Biochemist: A loop tyrosine stands out at this site on the target, ribosome silencing factor from Vampirovibrio.

The target sequence is MTQTPQNTMSAFELAVLAANLAEAKKASETLVLDTGKVSYLADYFVICTGDSPAQIRTIADEIDKAFRKHGQVRIGSELDKTYRWCLLDYGDVVIHVMHRNEREFYQLENFWSHANVVAPEKWLNRSLPEAS

The starting minibinder, with three helices, is MEEIEELVEALEEEMERVSKLAPSPEAREIFRSFEERLDRLFEVARKEGASEEEVEAMGREFRRAFYRILVREAMRRARERLRQ

Computed backbone of the complex, before any changes:
């Protein structure tokens, strides 16, 4: 029997955590997509926008740090050396932190255009669910 | 039966859709190999009642190999555009 971490968060709660951390670091155009019924890649995608490499790195690092505190093992990542685009793959939740130019060029959300968008009212005011 | 067939079709459609992000010879070969394995899974599902879990496992395997390769290539192309 493998032991699961105490206080395990759902995929939705993890997506909300990521979105709030991005907003705390001044990300813009943060989008939470409920993709579990329309994608085999993830249950949720979180896509957010940064305006500088430093901001993008900070957003990605804060998300990864928080996810590790909640027992989430990152199963993959793609990190552009210029920090214009970071992909963090946690299995059920996939997070894209993108420079504005790449966000506008690729418009990744269009690959799942029929997914439900989780309205900001459902995530923006949620407390971060961790204790340090 | 028909639910598994629908899941297989949806997975193939998603794979084809996301392949447009950054097509490459490596991505096409991975996609082709995955299609062959998916066809075999469908044959087994028809005979023995393979589960939705098996189809989902293939989707996650696809995510680990295919989606990351596509994103990596898209990042490379973005860097090349900056050099223009």
């Amino acid at each position: 029997m493998t032991q699961t971490p105490q206080n395990t968060m759902s995929a939705f709660e993890l997506a909300v955590l990521a979105a709030n951390l991005a907003e705390a670091k001044k990300a813009s155009e943060t989008l939470v997509l409920d993709t579990g019924k329309v994608s085999y890649l993830a249950d949720y995608f979180v896509i957010c926008t940064g305006d500088s490499p430093a901001q993008i790195r900070t957003i990605a690092d804060e998300i990864d740090k928080a996810f590790r505190k909640h027992g989430q093992v990152r199963i993959g990542s793609e990190l552009d050396k210029t920090y214009r685009w970071c992909l963090l793959d946690y299995g059920d939740v996939v997070i894209h932190v993108m420079h504005r130019n790449e966000r506008e060029f690729y418009q990744l959300e269009n690959f799942w255009s029929h997914a439900n968008v989780v309205a900001p009212e459902k995530w923006l005011n949620r407390s971060l669910p961790e204790a340090s | 039966m028909e639910e598994i067939e629908e899941l297989v079709e949806a997975l193939e459609e998603e794979m084809e859709r996301v392949s447009k992000l950054a097509p490459s010879p490596e991505a096409r070969e991975i996609f082709r190999s995955f299609e062959e394995r998916l066809d075999r899974l469908f044959e087994v599902a028809r005979k023995e009642g393979a589960s939705e879990e098996e189809v989902e496992a293939m989707g996650r395997e696809f995510r680990r190999a295919f989606y990351r390769i596509l994103v990596r290539e898209a990042m490379r192309r973005a860097r090349e555009r900056l050099r223009q």

Structural biologist: That tyrosine is the target's Y40. All structures here are modeled, so every binding effect is a prediction, not a measurement. Each trial substitutes binder residues and is compared with the baseline, the best design so far.

Biochemist: Binder Y67 sits against target L41, F45, L87 and W112 and hydrogen-bonds to H96. Can I order Y67E without losing binding?

Structural biologist: No, predicted binding drops sharply, and no reliable pose emerges. A charge probably suits this hydrophobic pocket poorly.

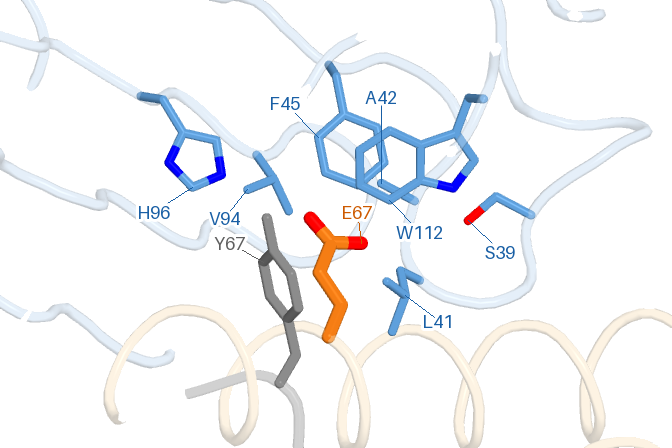
Y67E laid onto the earlier pose near target L41, F45, H96 and W112, with the old side chain gray, the new orange and target residues blue. In every panel, a dashed line is a polar contact in that particular model; only those that persist from model to model count as bonds in the text.

Biochemist: Binder R68 hydrogen-bonds to target I75's backbone and touches G76 and E78. Up, down or flat for R68N?

Structural biologist: Far down in the prediction, again without a trustworthy pose. Asparagine may be too small to cover that strand.

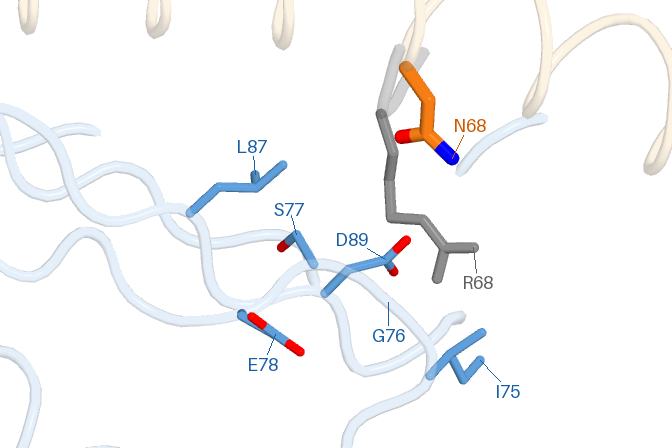
R68N with target I75, G76 and E78.

Biochemist: Is M15L/R68H stronger or weaker? It replaces the same arginine, plus a methionine without steady target contact.

Structural biologist: Stronger, as modeled, and it becomes the baseline. H68 hydrogen-bonds to target E78 and D89, while L15 stays off the interface. Bridging two carboxylates plausibly helps, though neither substitution is tested alone.

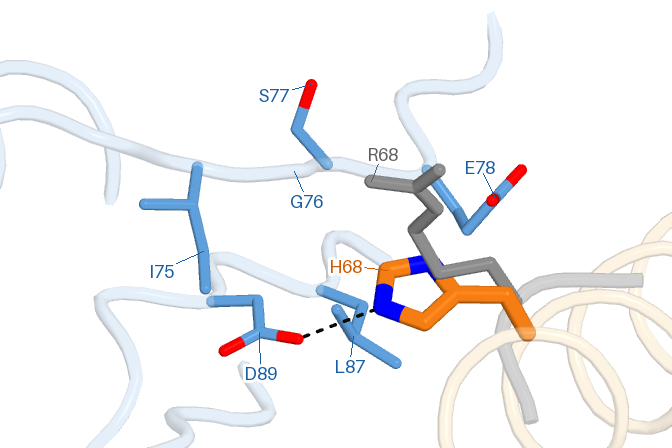
R68H with target G76, E78 and D89.

Biochemist: What do you expect from Y67I/H68Y/R79Y? It changes the pocket tyrosine, that histidine, and an arginine salt-bridged to target D80.

Structural biologist: Likely impaired binding, with a shifted pose. Of the pocket residues, I67 reaches only W112. Y68 hydrogen-bonds to D89 but not E78, and Y79 grazes target T82. The underfilled pocket is one plausible cause.

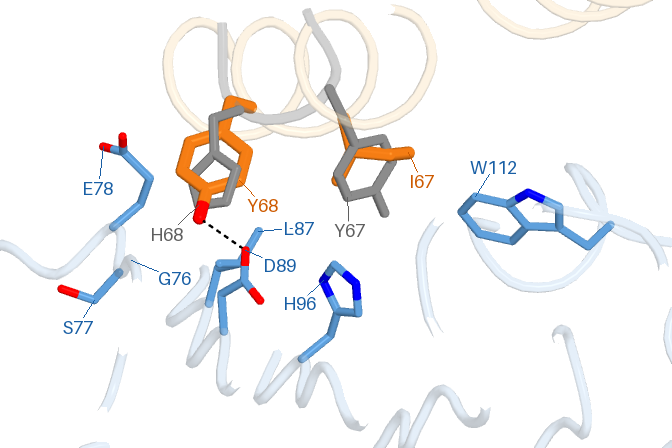
H68Y and Y67I with target E78, D89 and W112.

Biochemist: Can I safely order F31W/A74K/R79E? Binder F31 has no steady contact, A74 meets target W85 and Y106, and R79 pairs with D80.

Structural biologist: No, binding likely drops. W31 reaches target F111 and K74 keeps alanine's contacts. E79 hydrogen-bonds to target K81's backbone but puts like charge beside D80. No single culprit is identifiable.

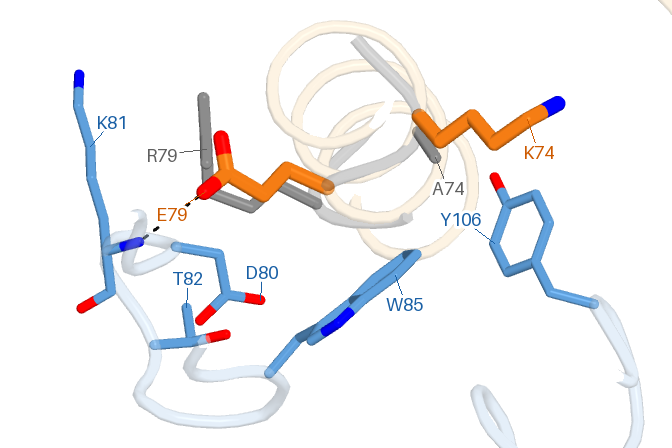
R79E and A74K with target D80, K81, W85 and Y106.

Biochemist: Binder R63 rests on target Y40 and L41. Which way does R63L go?

Structural biologist: Up, by a large predicted margin, so it is carried forward. Leucine touches the same pair, probably suiting their nonpolar surfaces better than a charged side chain. Binder R28 also gains contacts with target N110, F111 and S113.

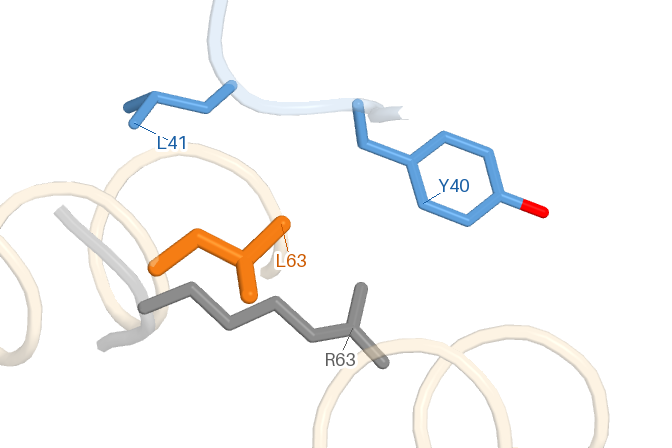
R63L with target Y40 and L41.

Biochemist: Is A10G/R17I/R79E stronger or weaker? Binder A10 and R17 currently lack steady contacts, and R79 retains its salt bridge.

Structural biologist: Predicted stronger, making it the baseline. I17 lies against target F111, E79 meets K81, and G10 brushes Y40. Binder L7 and L11 settle onto Y40 too, so better seating of the first helix may explain it. R79E has now appeared with both outcomes, leaving its own effect unclear.

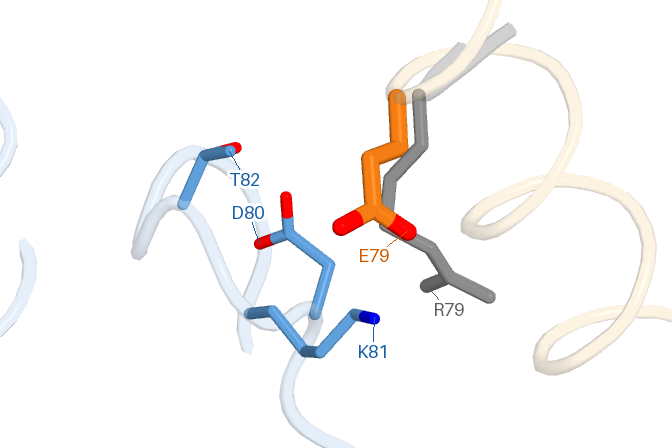
R79E with target D80, K81 and T82.

Biochemist: Give me the outlook for V8A/R60K/L82R. Binder V8 is off the interface, R60 touches and hydrogen-bonds to target Y40, and L82 contacts T82 and R84.

Structural biologist: Likely comparable, so the baseline stays. K60 loses the hydrogen bond. R82 forms salt bridges with target D80 and E102 but sits near positively charged R84, so gains and costs may cancel.

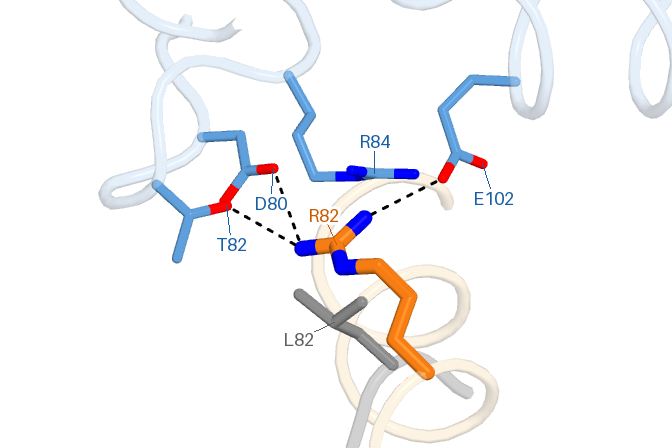
L82R with target D80, R84 and E102.

Biochemist: Would I17L/K20R/F62Y preserve binding? Binder I17 leans on target F111, K20 skims it, and F62 has no steady contact.

Structural biologist: No, it is expected to fall. None of the new residues holds the target, and the first helix loses contacts with target S39 and Y40, which may account for the drop.

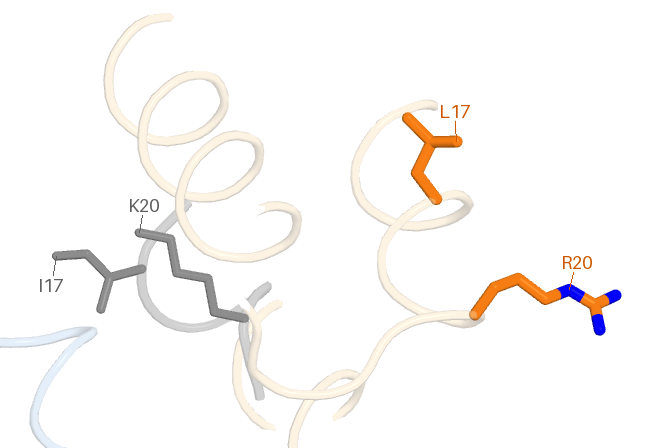
I17L and K20R, with the old binder laid onto the new pose and no target residue close enough to draw.

Biochemist: Up, down or flat for F31E/R60K/F62I? Only R60 has a steady target partner, Y40.

Structural biologist: Up in the model, and all three are kept. K60 touches Y40 without arginine's hydrogen bond, and E31 and I62 stay off the interface. The contacts don't explain this gain.

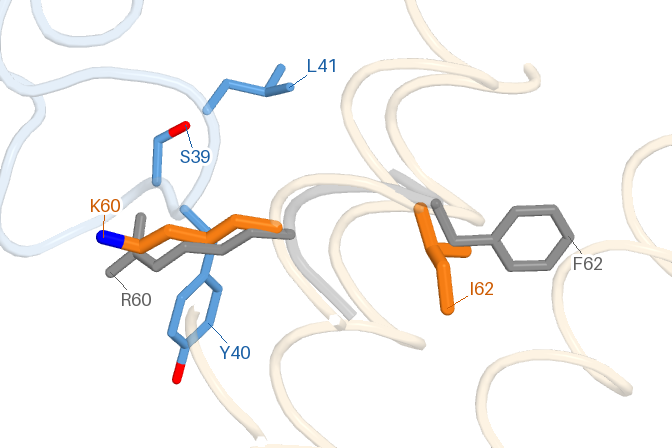
R60K and F62I with target S39, Y40 and L41.

Biochemist: Is E35L/S51P/R77E stronger or weaker? Binder E35 and S51 lack steady contacts, and R77 grazes target Y106.

Structural biologist: Neither, it is predicted about on par and isn't adopted. E77 still only grazes Y106 and the others remain uninvolved, consistent with peripheral positions.

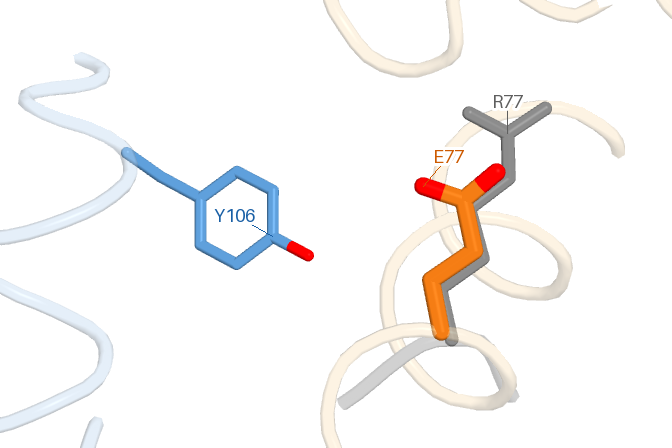
R77E with target Y106.

Biochemist: What is the forecast for E56D/R72Y/E79S? Binder E56 brushes target Y40, R72 salt-bridges E78, and E79 touches D80 and K81.

Structural biologist: Likely severely impaired. The pose shifts, D56 and Y72 find no steady partner, and S79 hydrogen-bonds to D80. Losing the E78 salt bridge could matter, but the first helix also slips off Y40.

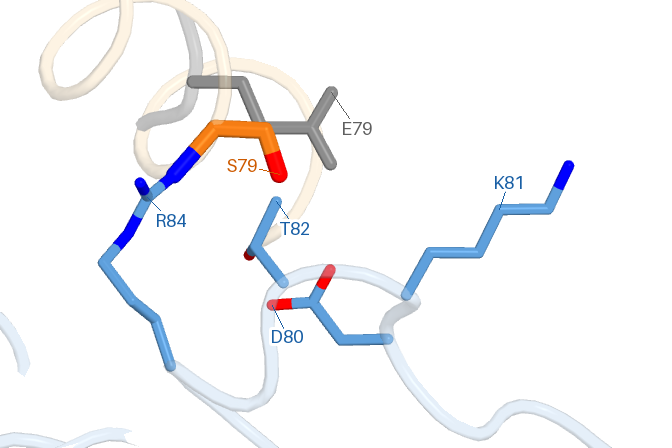
E79S with target D80 and K81.

Biochemist: Can I order E14Q/E79Y/R81Y without worry? Binder E14 hydrogen-bonds to target S39, W112 and Y40's backbone. E79 meets D80 and K81, while R81 bonds with E102 and Y106 and touches F105.

Structural biologist: No, binding probably declines. Q14 keeps S39 and gains target V38's backbone but loses the other two hydrogen bonds. Y79 touches T82, and Y81 retains only F105. Either polar network could be responsible.

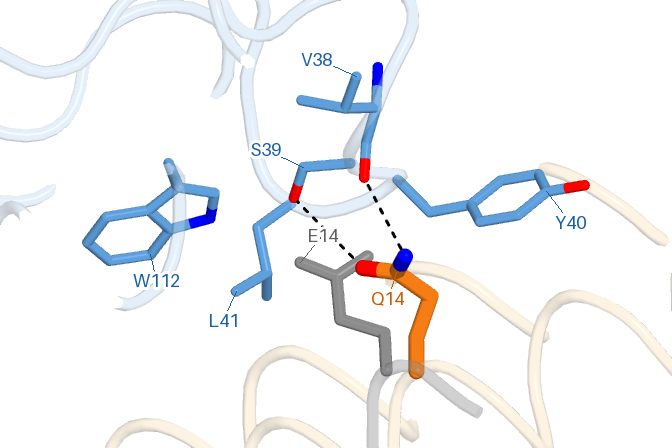
E14Q with target V38, S39, Y40 and W112.

Biochemist: And E14L alone, replacing that hydrogen-bonding glutamate: up, down or flat?

Structural biologist: Steeply down, by prediction. L14 touches target F111 instead, and binder L11 leaves Y40. Leucine's side chain cannot hydrogen-bond, suggesting that glutamate's network anchors this helix.

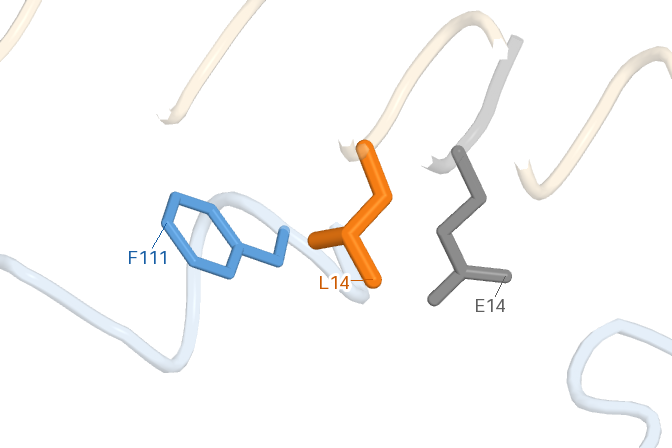
E14L with target F111, the old binder laid onto the new pose.

Biochemist: Is G10L/E14D/K20V stronger or weaker? Besides that glutamate, it changes G10, barely reaching target Y40, and K20, resting on F111.

Structural biologist: Weaker, as computed. L10 contacts Y40 and V20 keeps F111. D14 holds S39 and Y40's backbone but misses W112, perhaps because aspartate is shorter. All the replacements for E14 lose that bond, though this one isn't isolated.

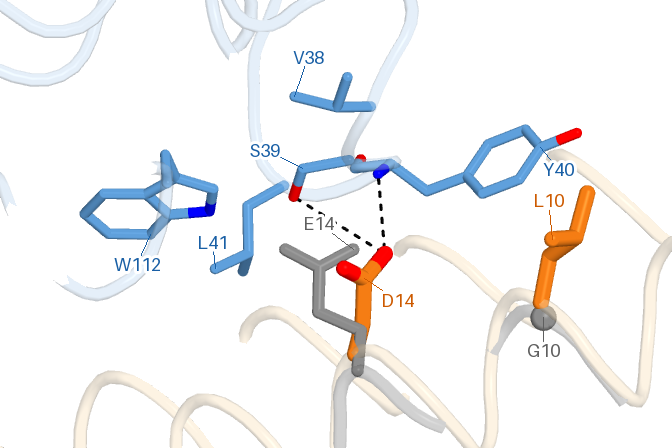
E14D and G10L with target S39, Y40 and W112.

Biochemist: What should I expect from F42E/F66G/Y67F? Both binder phenylalanines are off the interface, while Y67 touches target L41, F45 and W112 and hydrogen-bonds to H96.

Structural biologist: Likely comparable binding, so the baseline stands. E42 and G66 make no steady contact. F67 loses the hydrogen bond and meets target L41, L87 and V94, suggesting the ring matters more than the hydroxyl.

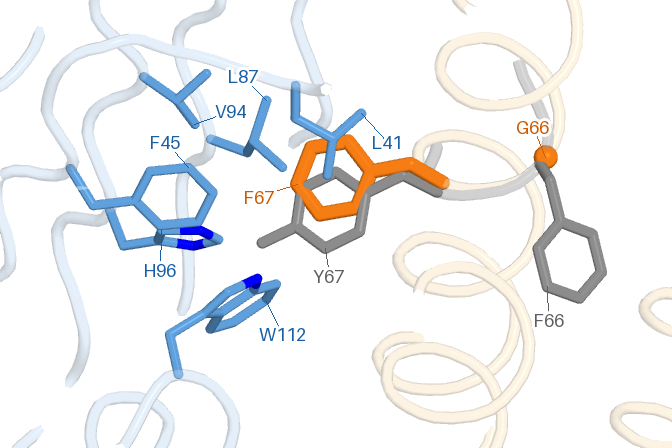
Y67F and F66G with target L41, L87, V94 and H96.

Biochemist: Which design is best overall?

Structural biologist: The one carrying A10G/M15L/R17I/F31E/R60K/F62I/R63L/R68H/R79E, predicted to bind far better than the start, with a confidently modeled interface.

Its sequence is MEEIEELVEGLEEELEIVSKLAPSPEAREIERSFEERLDRLFEVARKEGASEEEVEAMGKEILRAFYHILVREAMRRAEERLRQ

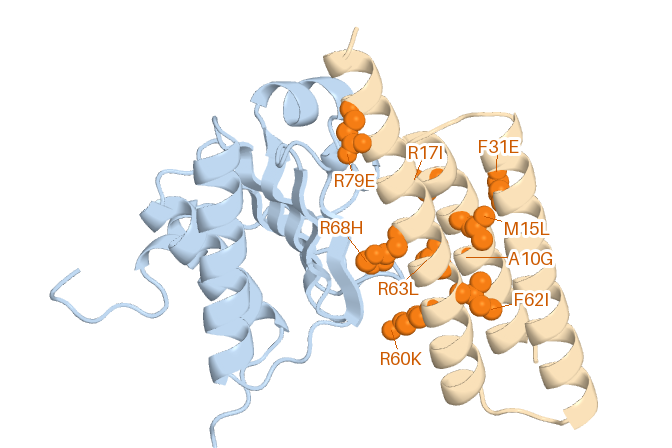
The final complex, with the target pale blue, the binder pale orange and side chains differing from the start as orange spheres.

Biochemist: So what does this target want from a binder?

Structural biologist: The predictions favor an aromatic ring at binder position 67, in the pocket by target L41, and leucine at 63 against Y40 and L41. They favor glutamate at 14, linking target S39, Y40 and W112, and histidine at 68, bridging E78 and D89.

With less direct evidence, they support binder R72 and R81 opposite target E78 and E102, and nonpolar side chains on the target's aromatics: L7 and L11 on Y40, I17 and L21 on F111, and V71 and M75 on W85. They argue against glutamate at 67, asparagine at 68, leucine at 14, and combinations that pull the first helix off the target's Y40 loop.